# A nanobody against a DUF551 protein from Microvirga

The surface this nanobody covers is a patch of strands and loops on a DUF551 domain-containing protein from Microvirga. All structures and binding changes described here are computed, not measured.

Target sequence: MVAIHEDTQDQANGRWRPMETAPKDGTEILCFTKYGDYEISHWRAVTQCWVSKRGFFVDATHWCPLPKPPVHI

Starting nanobody: QVQLQESGGGLVQAGGSLRLSCAASGRTDNIYIMGWFRQAPGKEREFVAAILVSNGQTKYVDSVKGRFTISRDNSKNTVYLEMNSLKPEDTAVYYCGADLRTYGEGGGVKEHWYWGQGTQVTVSS

The patch includes the target's His42, Arg44 and Val51 in strands, and its Gly26, Val46, Thr47, Gly55 and Phe57 in loops. Numbering is sequential along each chain rather than by an antibody scheme. Each step makes swaps in the binder and compares the result with the parent sequence, the best design so far.

## The binding loops

Problem 1. Are Lys59 to Trp and Asp99 to Ser likely to make the binder stickier?

Solution. No, likely less sticky. CDR2 trades a positive charge for a bulky ring, and CDR3 loses a negative charge. Neither parent nor variant settles into a reliable pose, so contacts cannot say why.

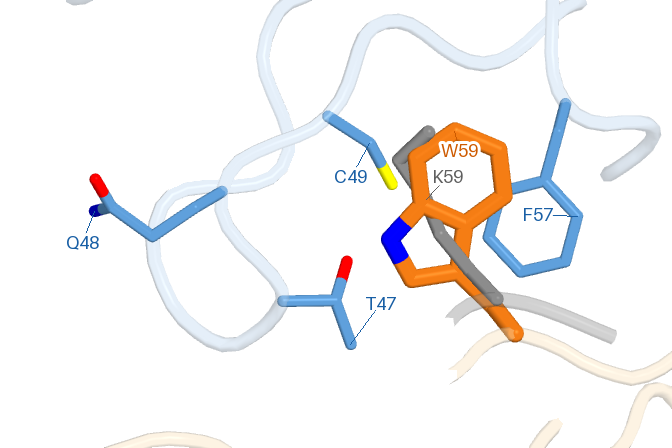
Lys59 to Trp with target Thr47, Cys49 and Phe57; close-ups show old side chains gray, new ones orange and target residues blue. Here and below, any dashes link polar atoms that lie close in one sampled model; the discussion ignores those that don't recur across predictions.

Problem 2. Does the variant with Ser54 to Gly and Asp99 to Asn lose predicted affinity?

Solution. Yes, predicted affinity is lost. Gly makes CDR2 more flexible, while Asn keeps Asp's shape without its charge. The charge may matter, but the pose remains uncertain.

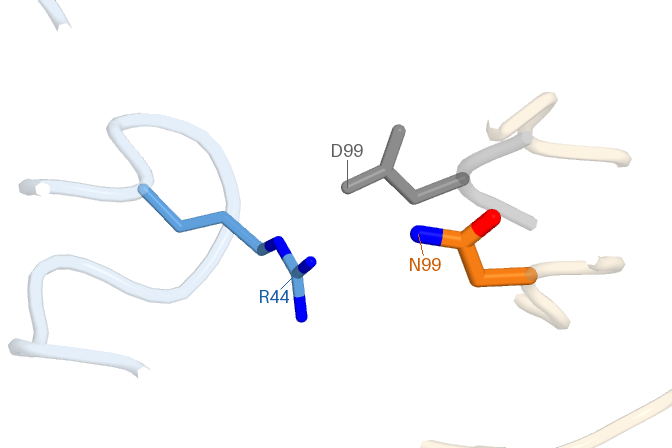
Asp99 to Asn with target Arg44.

Problem 3. Do Lys59 to Arg and Leu100 to Gln make the modelled binder stickier?

Solution. No, it is predicted to be about equally sticky. Position 59 stays positive and CDR3 becomes more polar, with no dependable contacts to compare.

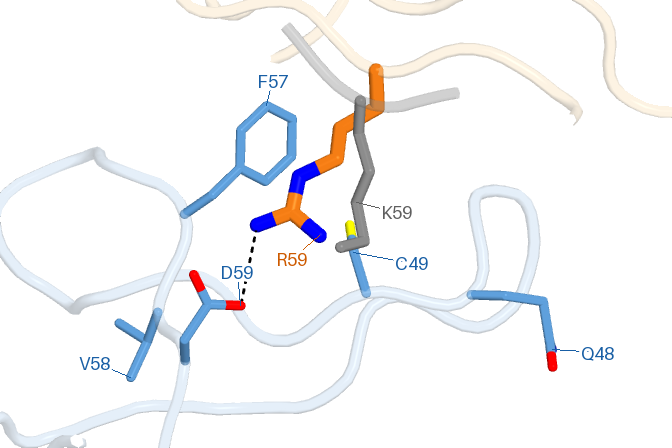
Lys59 to Arg with target Cys49, Phe57 and Asp59.

Problem 4. Could Gln57 to Asn and Asp99 to Ile cost the binder some predicted grip?

Solution. Yes, the modelled grip loosens. A CDR2 amide shortens and the CDR3 acid turns hydrophobic. Without a trustworthy pose, neither swap can be singled out.

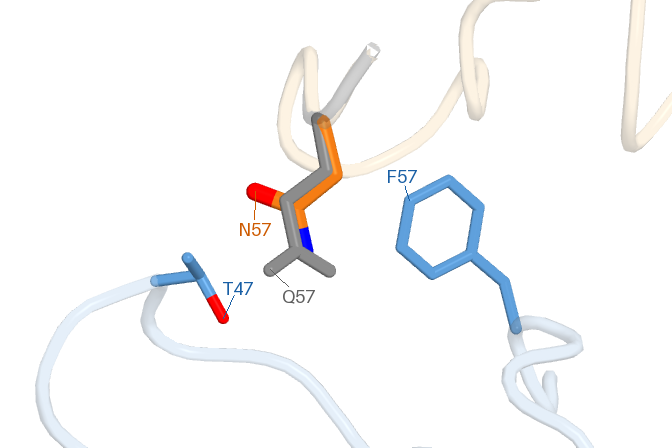
Gln57 to Asn with target Thr47 and Phe57, the parent laid onto the new pose.

Problem 5. Is this binder improved by Tyr32 to Pro and Tyr103 to Ser?

Solution. It appears not; predicted binding barely changes. CDR1 and CDR3 each give up a ring, but this says little about their value in a binder whose placement is unresolved.

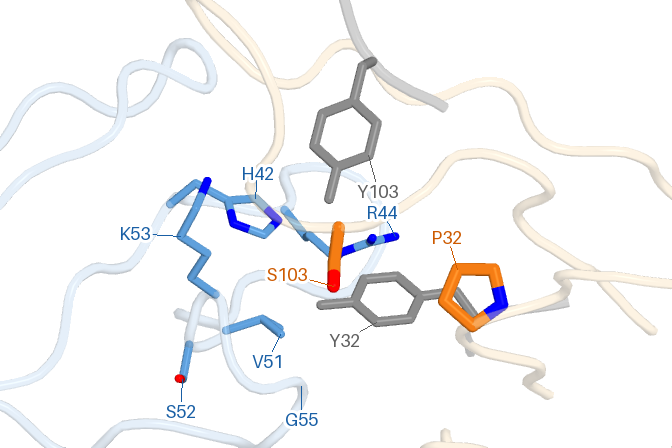
Tyr32 to Pro and Tyr103 to Ser with target His42, Arg44, Val51 and Gly55.

Problem 6. Are Asp99 to Phe and Arg101 to Ile likely to make the binder stickier?

Solution. No, likely less sticky. Hydrophobic side chains replace opposite charges in CDR3, and no clear pose emerges to explain the drop.

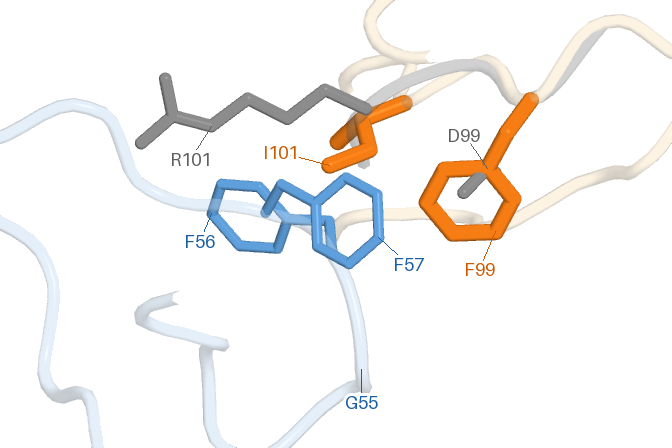
Asp99 to Phe and Arg101 to Ile with target Gly55, Phe56 and Phe57, the parent laid onto the new pose.

Problem 7. Does the variant with Leu52 to Trp and Asp99 to Trp lose predicted affinity?

Solution. Yes, predicted affinity falls. CDR2 and CDR3 gain bulk, and the pose stays uncertain. Every replacement of Asp99 has fared worse, suggesting that the acid matters, although each came with another swap.

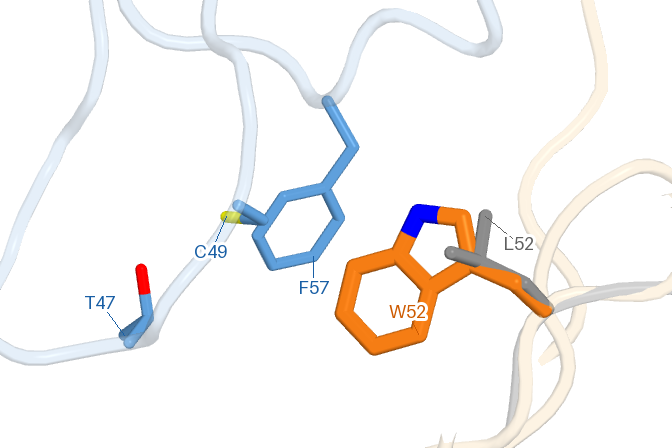
Leu52 to Trp with target Thr47, Cys49 and Phe57, the parent laid onto the new pose.

Problem 8. Do Val109 to Ala and Lys110 to Glu make the modelled binder stickier?

Solution. No, about equally sticky by prediction. Trimming one CDR3 side chain and reversing its neighbor's charge leaves the placement unsettled.

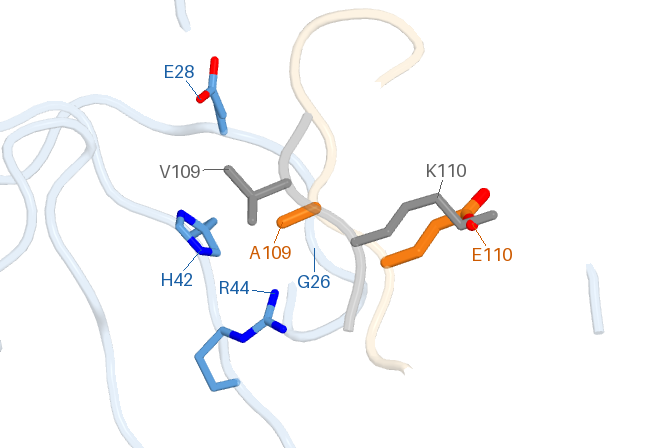
Val109 to Ala and Lys110 to Glu with target Gly26, His42 and Arg44.

Problem 9. Could Arg101 to Thr and Val109 to Asn cost the binder some predicted grip?

Solution. No, the modelled grip tightens, and a credible pose appears. Asn109 brushes target Gly26 and His42, while Thr101 has no lasting contact. Removing a positive charge may ease the approach to target Arg44, but these light contacts do not explain the gain. This variant becomes the parent sequence.

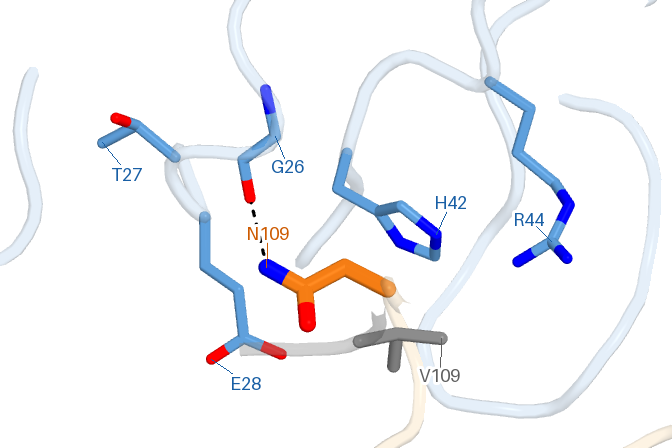
Val109 to Asn with target Gly26, His42 and Arg44.

## Around the target's Gly55 and Phe57

Problem 10. Is this binder improved by Ala50 to Lys and Lys59 to Glu?

Solution. It appears not; predicted binding worsens sharply, and the pose becomes unreliable. In the parent's CDR2, Ala50 grazes target Thr47 and Phe57, while Lys59 rests against that Phe57 and forms a salt bridge with target Asp59. Glu would be expected to repel this acid, and a long Lys may not fit at 50. Either could be responsible.

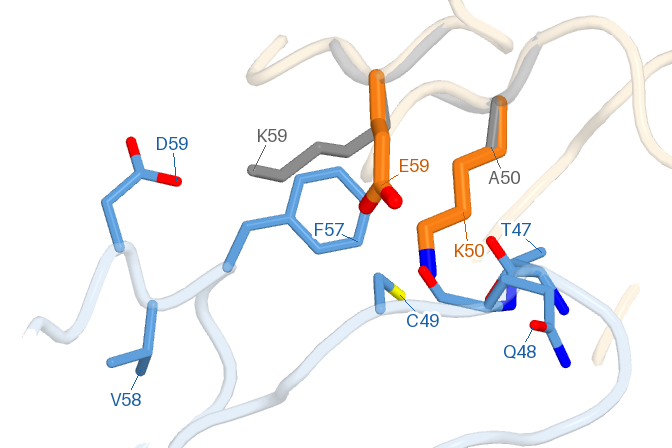
Lys59 to Glu and Ala50 to Lys with target Thr47, Phe57 and Asp59, the variant laid onto the parent's pose.

Problem 11. Are Tyr32 to Phe and Leu52 to Ala likely to make the binder stickier?

Solution. No, likely unchanged. Phe32 keeps Tyr's packing against target Val51 and Gly55 and adds Arg44. Ala52 holds target Phe57 but no longer reaches Phe56, while binder Ile33 now meets target Phe57. Gains and losses may cancel.

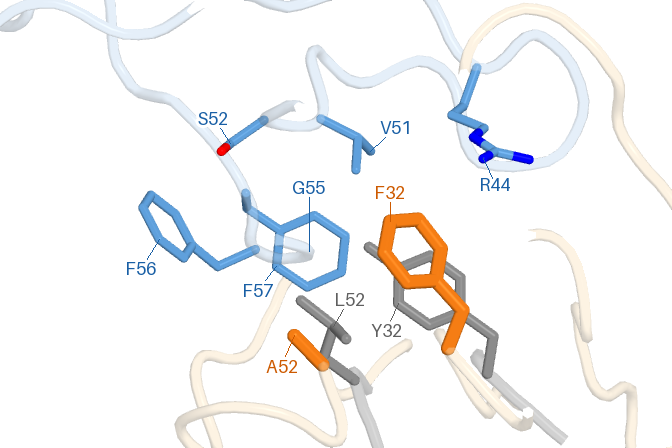
Tyr32 to Phe and Leu52 to Ala with target Arg44, Val51, Phe56 and Phe57.

Problem 12. Does the variant with Tyr32 to Phe and Leu52 to Ile lose predicted affinity?

Solution. No, it gains predicted affinity. Phe32 again adds target Arg44, and Ile52, like Leu, covers target Phe56 and Phe57. Binder Lys59 also picks up target Cys49, and binder Thr101 meets target Arg44. Only position 52 differs from the previous step, so Ile outperforms Ala here, probably by filling more space against the rings. Both swaps enter the parent sequence.

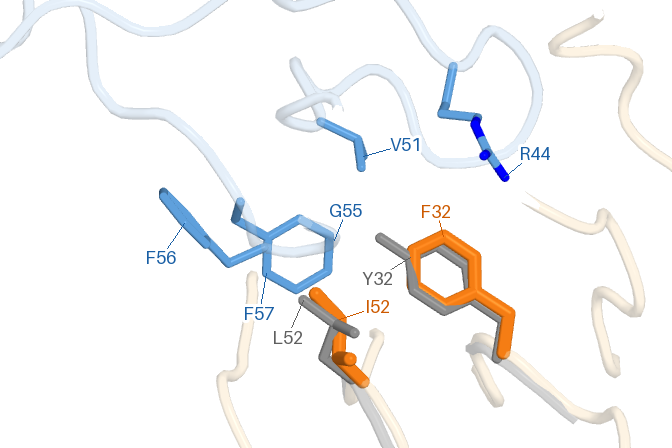
Tyr32 to Phe and Leu52 to Ile with target Arg44, Val51, Phe56 and Phe57.

## Around the target's His42 and Arg44

Problem 13. Do Gly107 to Ile and Asn109 to Pro make the modelled binder stickier?

Solution. Yes, it is predicted to be stickier. Neither CDR3 position has a steady contact in the parent. Now Ile107 lies against target Gly55, and Pro109 against target Gly26 and His42. Between them, the backbone of Gly108 gains hydrogen bonds to target His42 and Arg44.

In exchange, binder Thr101 leaves target Arg44, and binder Tyr103 leaves target His42 and Lys53. The new side chains may stiffen the loop in a shape that suits this strand, though their effects cannot be separated. Both are carried forward.

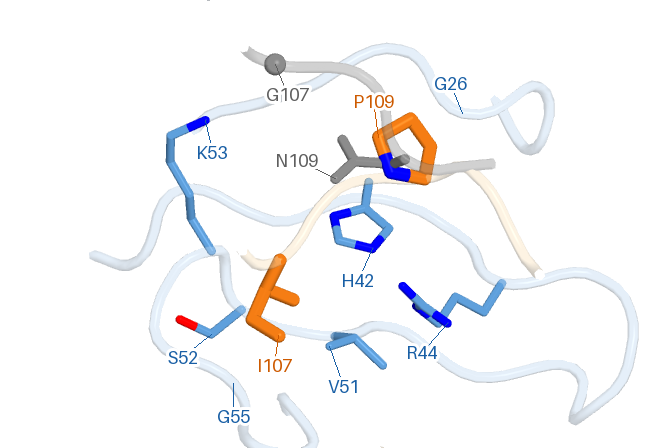
Gly107 to Ile and Asn109 to Pro with target Gly26, His42, Arg44 and Gly55, the parent laid onto the new pose.

Problem 14. Could Asn30 to Ser and Gly108 to Thr cost the binder some predicted grip?

Solution. Yes, the modelled grip loosens. Position 30 in CDR1 has no steady contact before or after. Thr108 lacks Gly's backbone hydrogen bonds to target His42 and Arg44, and binder Pro109 slips off target Gly26. Binder Thr101 now packs against and hydrogen-bonds to target Arg44, apparently without making up the loss.

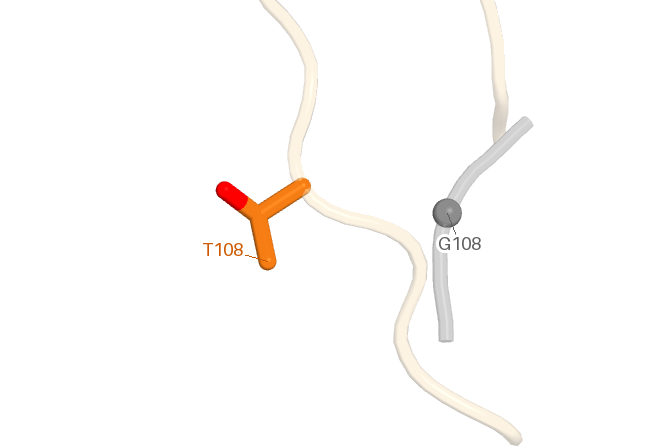
Gly108 to Thr, the parent laid onto the new pose, with no target residue near enough to draw.

Problem 15. Is this binder improved by Glu105 to Gly and Gly108 to Thr?

Solution. It appears not; predicted binding stays about level. Position 105 in CDR3 holds no target contact either way. This time Thr108 keeps the backbone bonds to target His42 and Arg44, so Thr itself need not break them. The outcome seems to follow those bonds, and Gly105 may give the loop slack to preserve them.

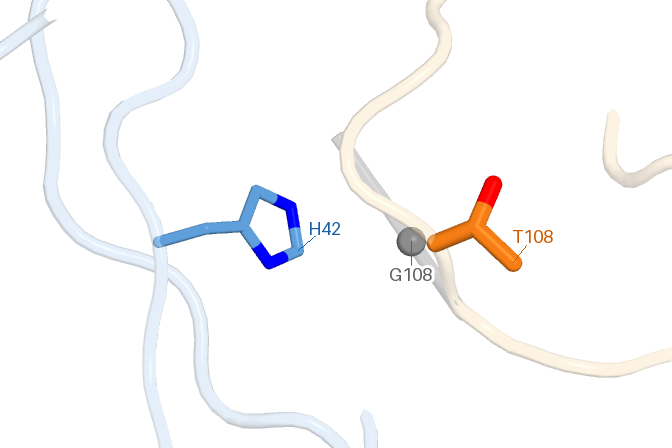
Gly108 to Thr with target His42.

Problem 16. Are Phe32 to Asp and Pro109 to Thr likely to make the binder stickier?

Solution. No, likely far less sticky. Asp32 forms a salt bridge with target Arg44 but gives up the ring's packing on Arg44, Val51 and Gly55. Thr109 still lies against target His42, hydrogen-bonds to it, and bonds backbone to backbone with target Gly26.

However, the pose shifts. Binder Gly108 loses its backbone bonds, and binder Glu111 leaves target Val46. The new polar contacts apparently cannot repay the lost fit.

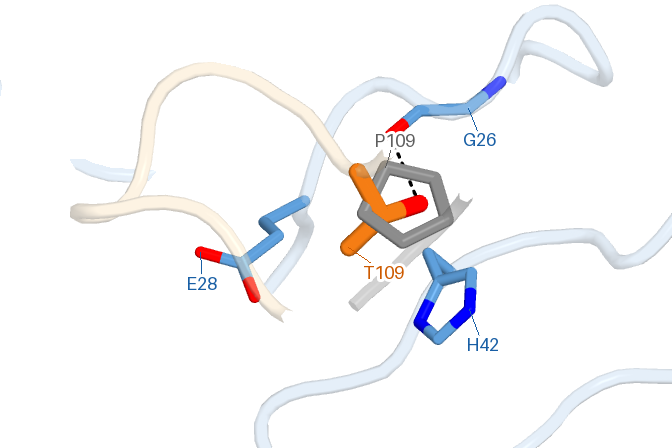
Pro109 to Thr with target Gly26, Glu28 and His42.

## CDR1 and CDR3

Problem 17. Does the variant with Asp29 to Ser and Thr102 to Gly lose predicted affinity?

Solution. No, predicted affinity is preserved. Neither position steadily touches the target before or after, which probably explains the tolerance.

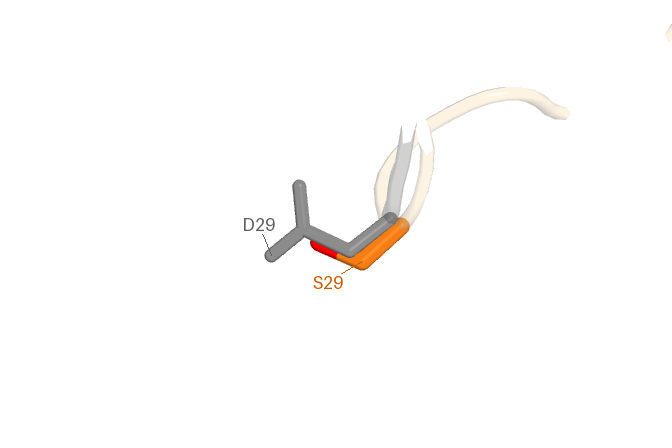
Asp29 to Ser, with no target residue near enough to draw.

Problem 18. Do Phe32 to Tyr and Glu111 to Asp make the modelled binder stickier?

Solution. No, it is predicted to be much less sticky. Tyr32 keeps target Arg44 but loses Val51 and Gly55. Glu111 packs against target Arg44 and Val46 and hydrogen-bonds to the backbone of target Ala45; the shorter Asp only skims Arg44 and Val46 and loses that bond. Lost reach is a plausible cause, since Tyr32 contacts Val51 and Gly55 in an earlier parent, but neither swap is tested alone.

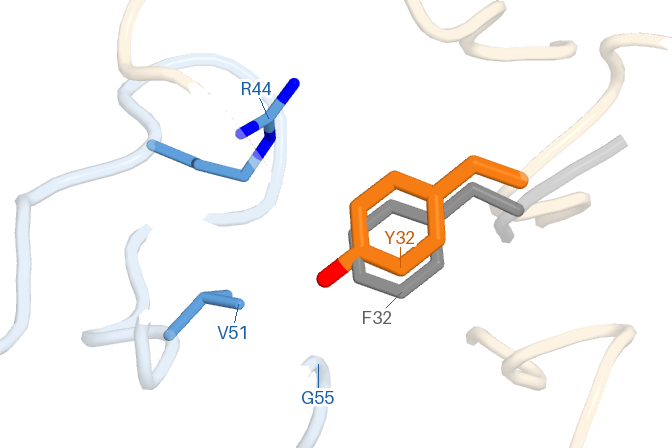
Phe32 to Tyr with target Arg44, Val51 and Gly55.

## The whole interface

The best design comes from step 13 and carries Tyr32 to Phe, Leu52 to Ile, Arg101 to Thr, Gly107 to Ile and Val109 to Pro. Its predicted binding is far better than the start's, with moderate confidence in the interface.

Final nanobody: QVQLQESGGGLVQAGGSLRLSCAASGRTDNIFIMGWFRQAPGKEREFVAAIIVSNGQTKYVDSVKGRFTISRDNSKNTVYLEMNSLKPEDTAVYYCGADLTTYGEGIGPKEHWYWGQGTQVTVSS

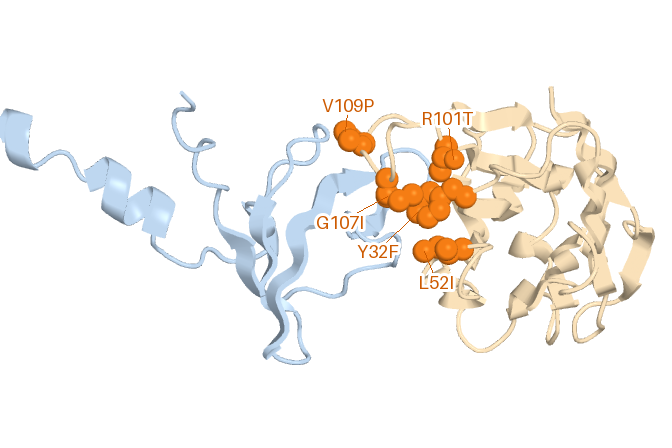
The final complex, with the target pale blue, the binder pale orange and side chains that differ from the start as orange spheres.

The predictions favor a binder that surrounds target Arg44, with a Phe ring at 32, a salt bridge from Asp99 and the full reach of Glu111. They also favor a CDR3 shape that presents the backbone of 108 to target His42 and Arg44, flanked by Ile107 and Pro109.

Target Phe56 and Phe57 suit a medium hydrophobic side chain at binder position 52. Beside it, binder Lys59 and Gln57 pack on target Phe57, and binder Gln57 and Asn55 hydrogen-bond to the target's backbone. Target Val46 and Thr47 are covered by the binder's aromatic Phe37, Phe47, Trp113 and Trp115, which no step tests.

Since all swaps come in pairs, the cautions are inferences. The predictions argue against replacing Asp99, shortening Glu111, combining Lys50 with Glu59, or trading the packing at 32 and 109 for polar contacts.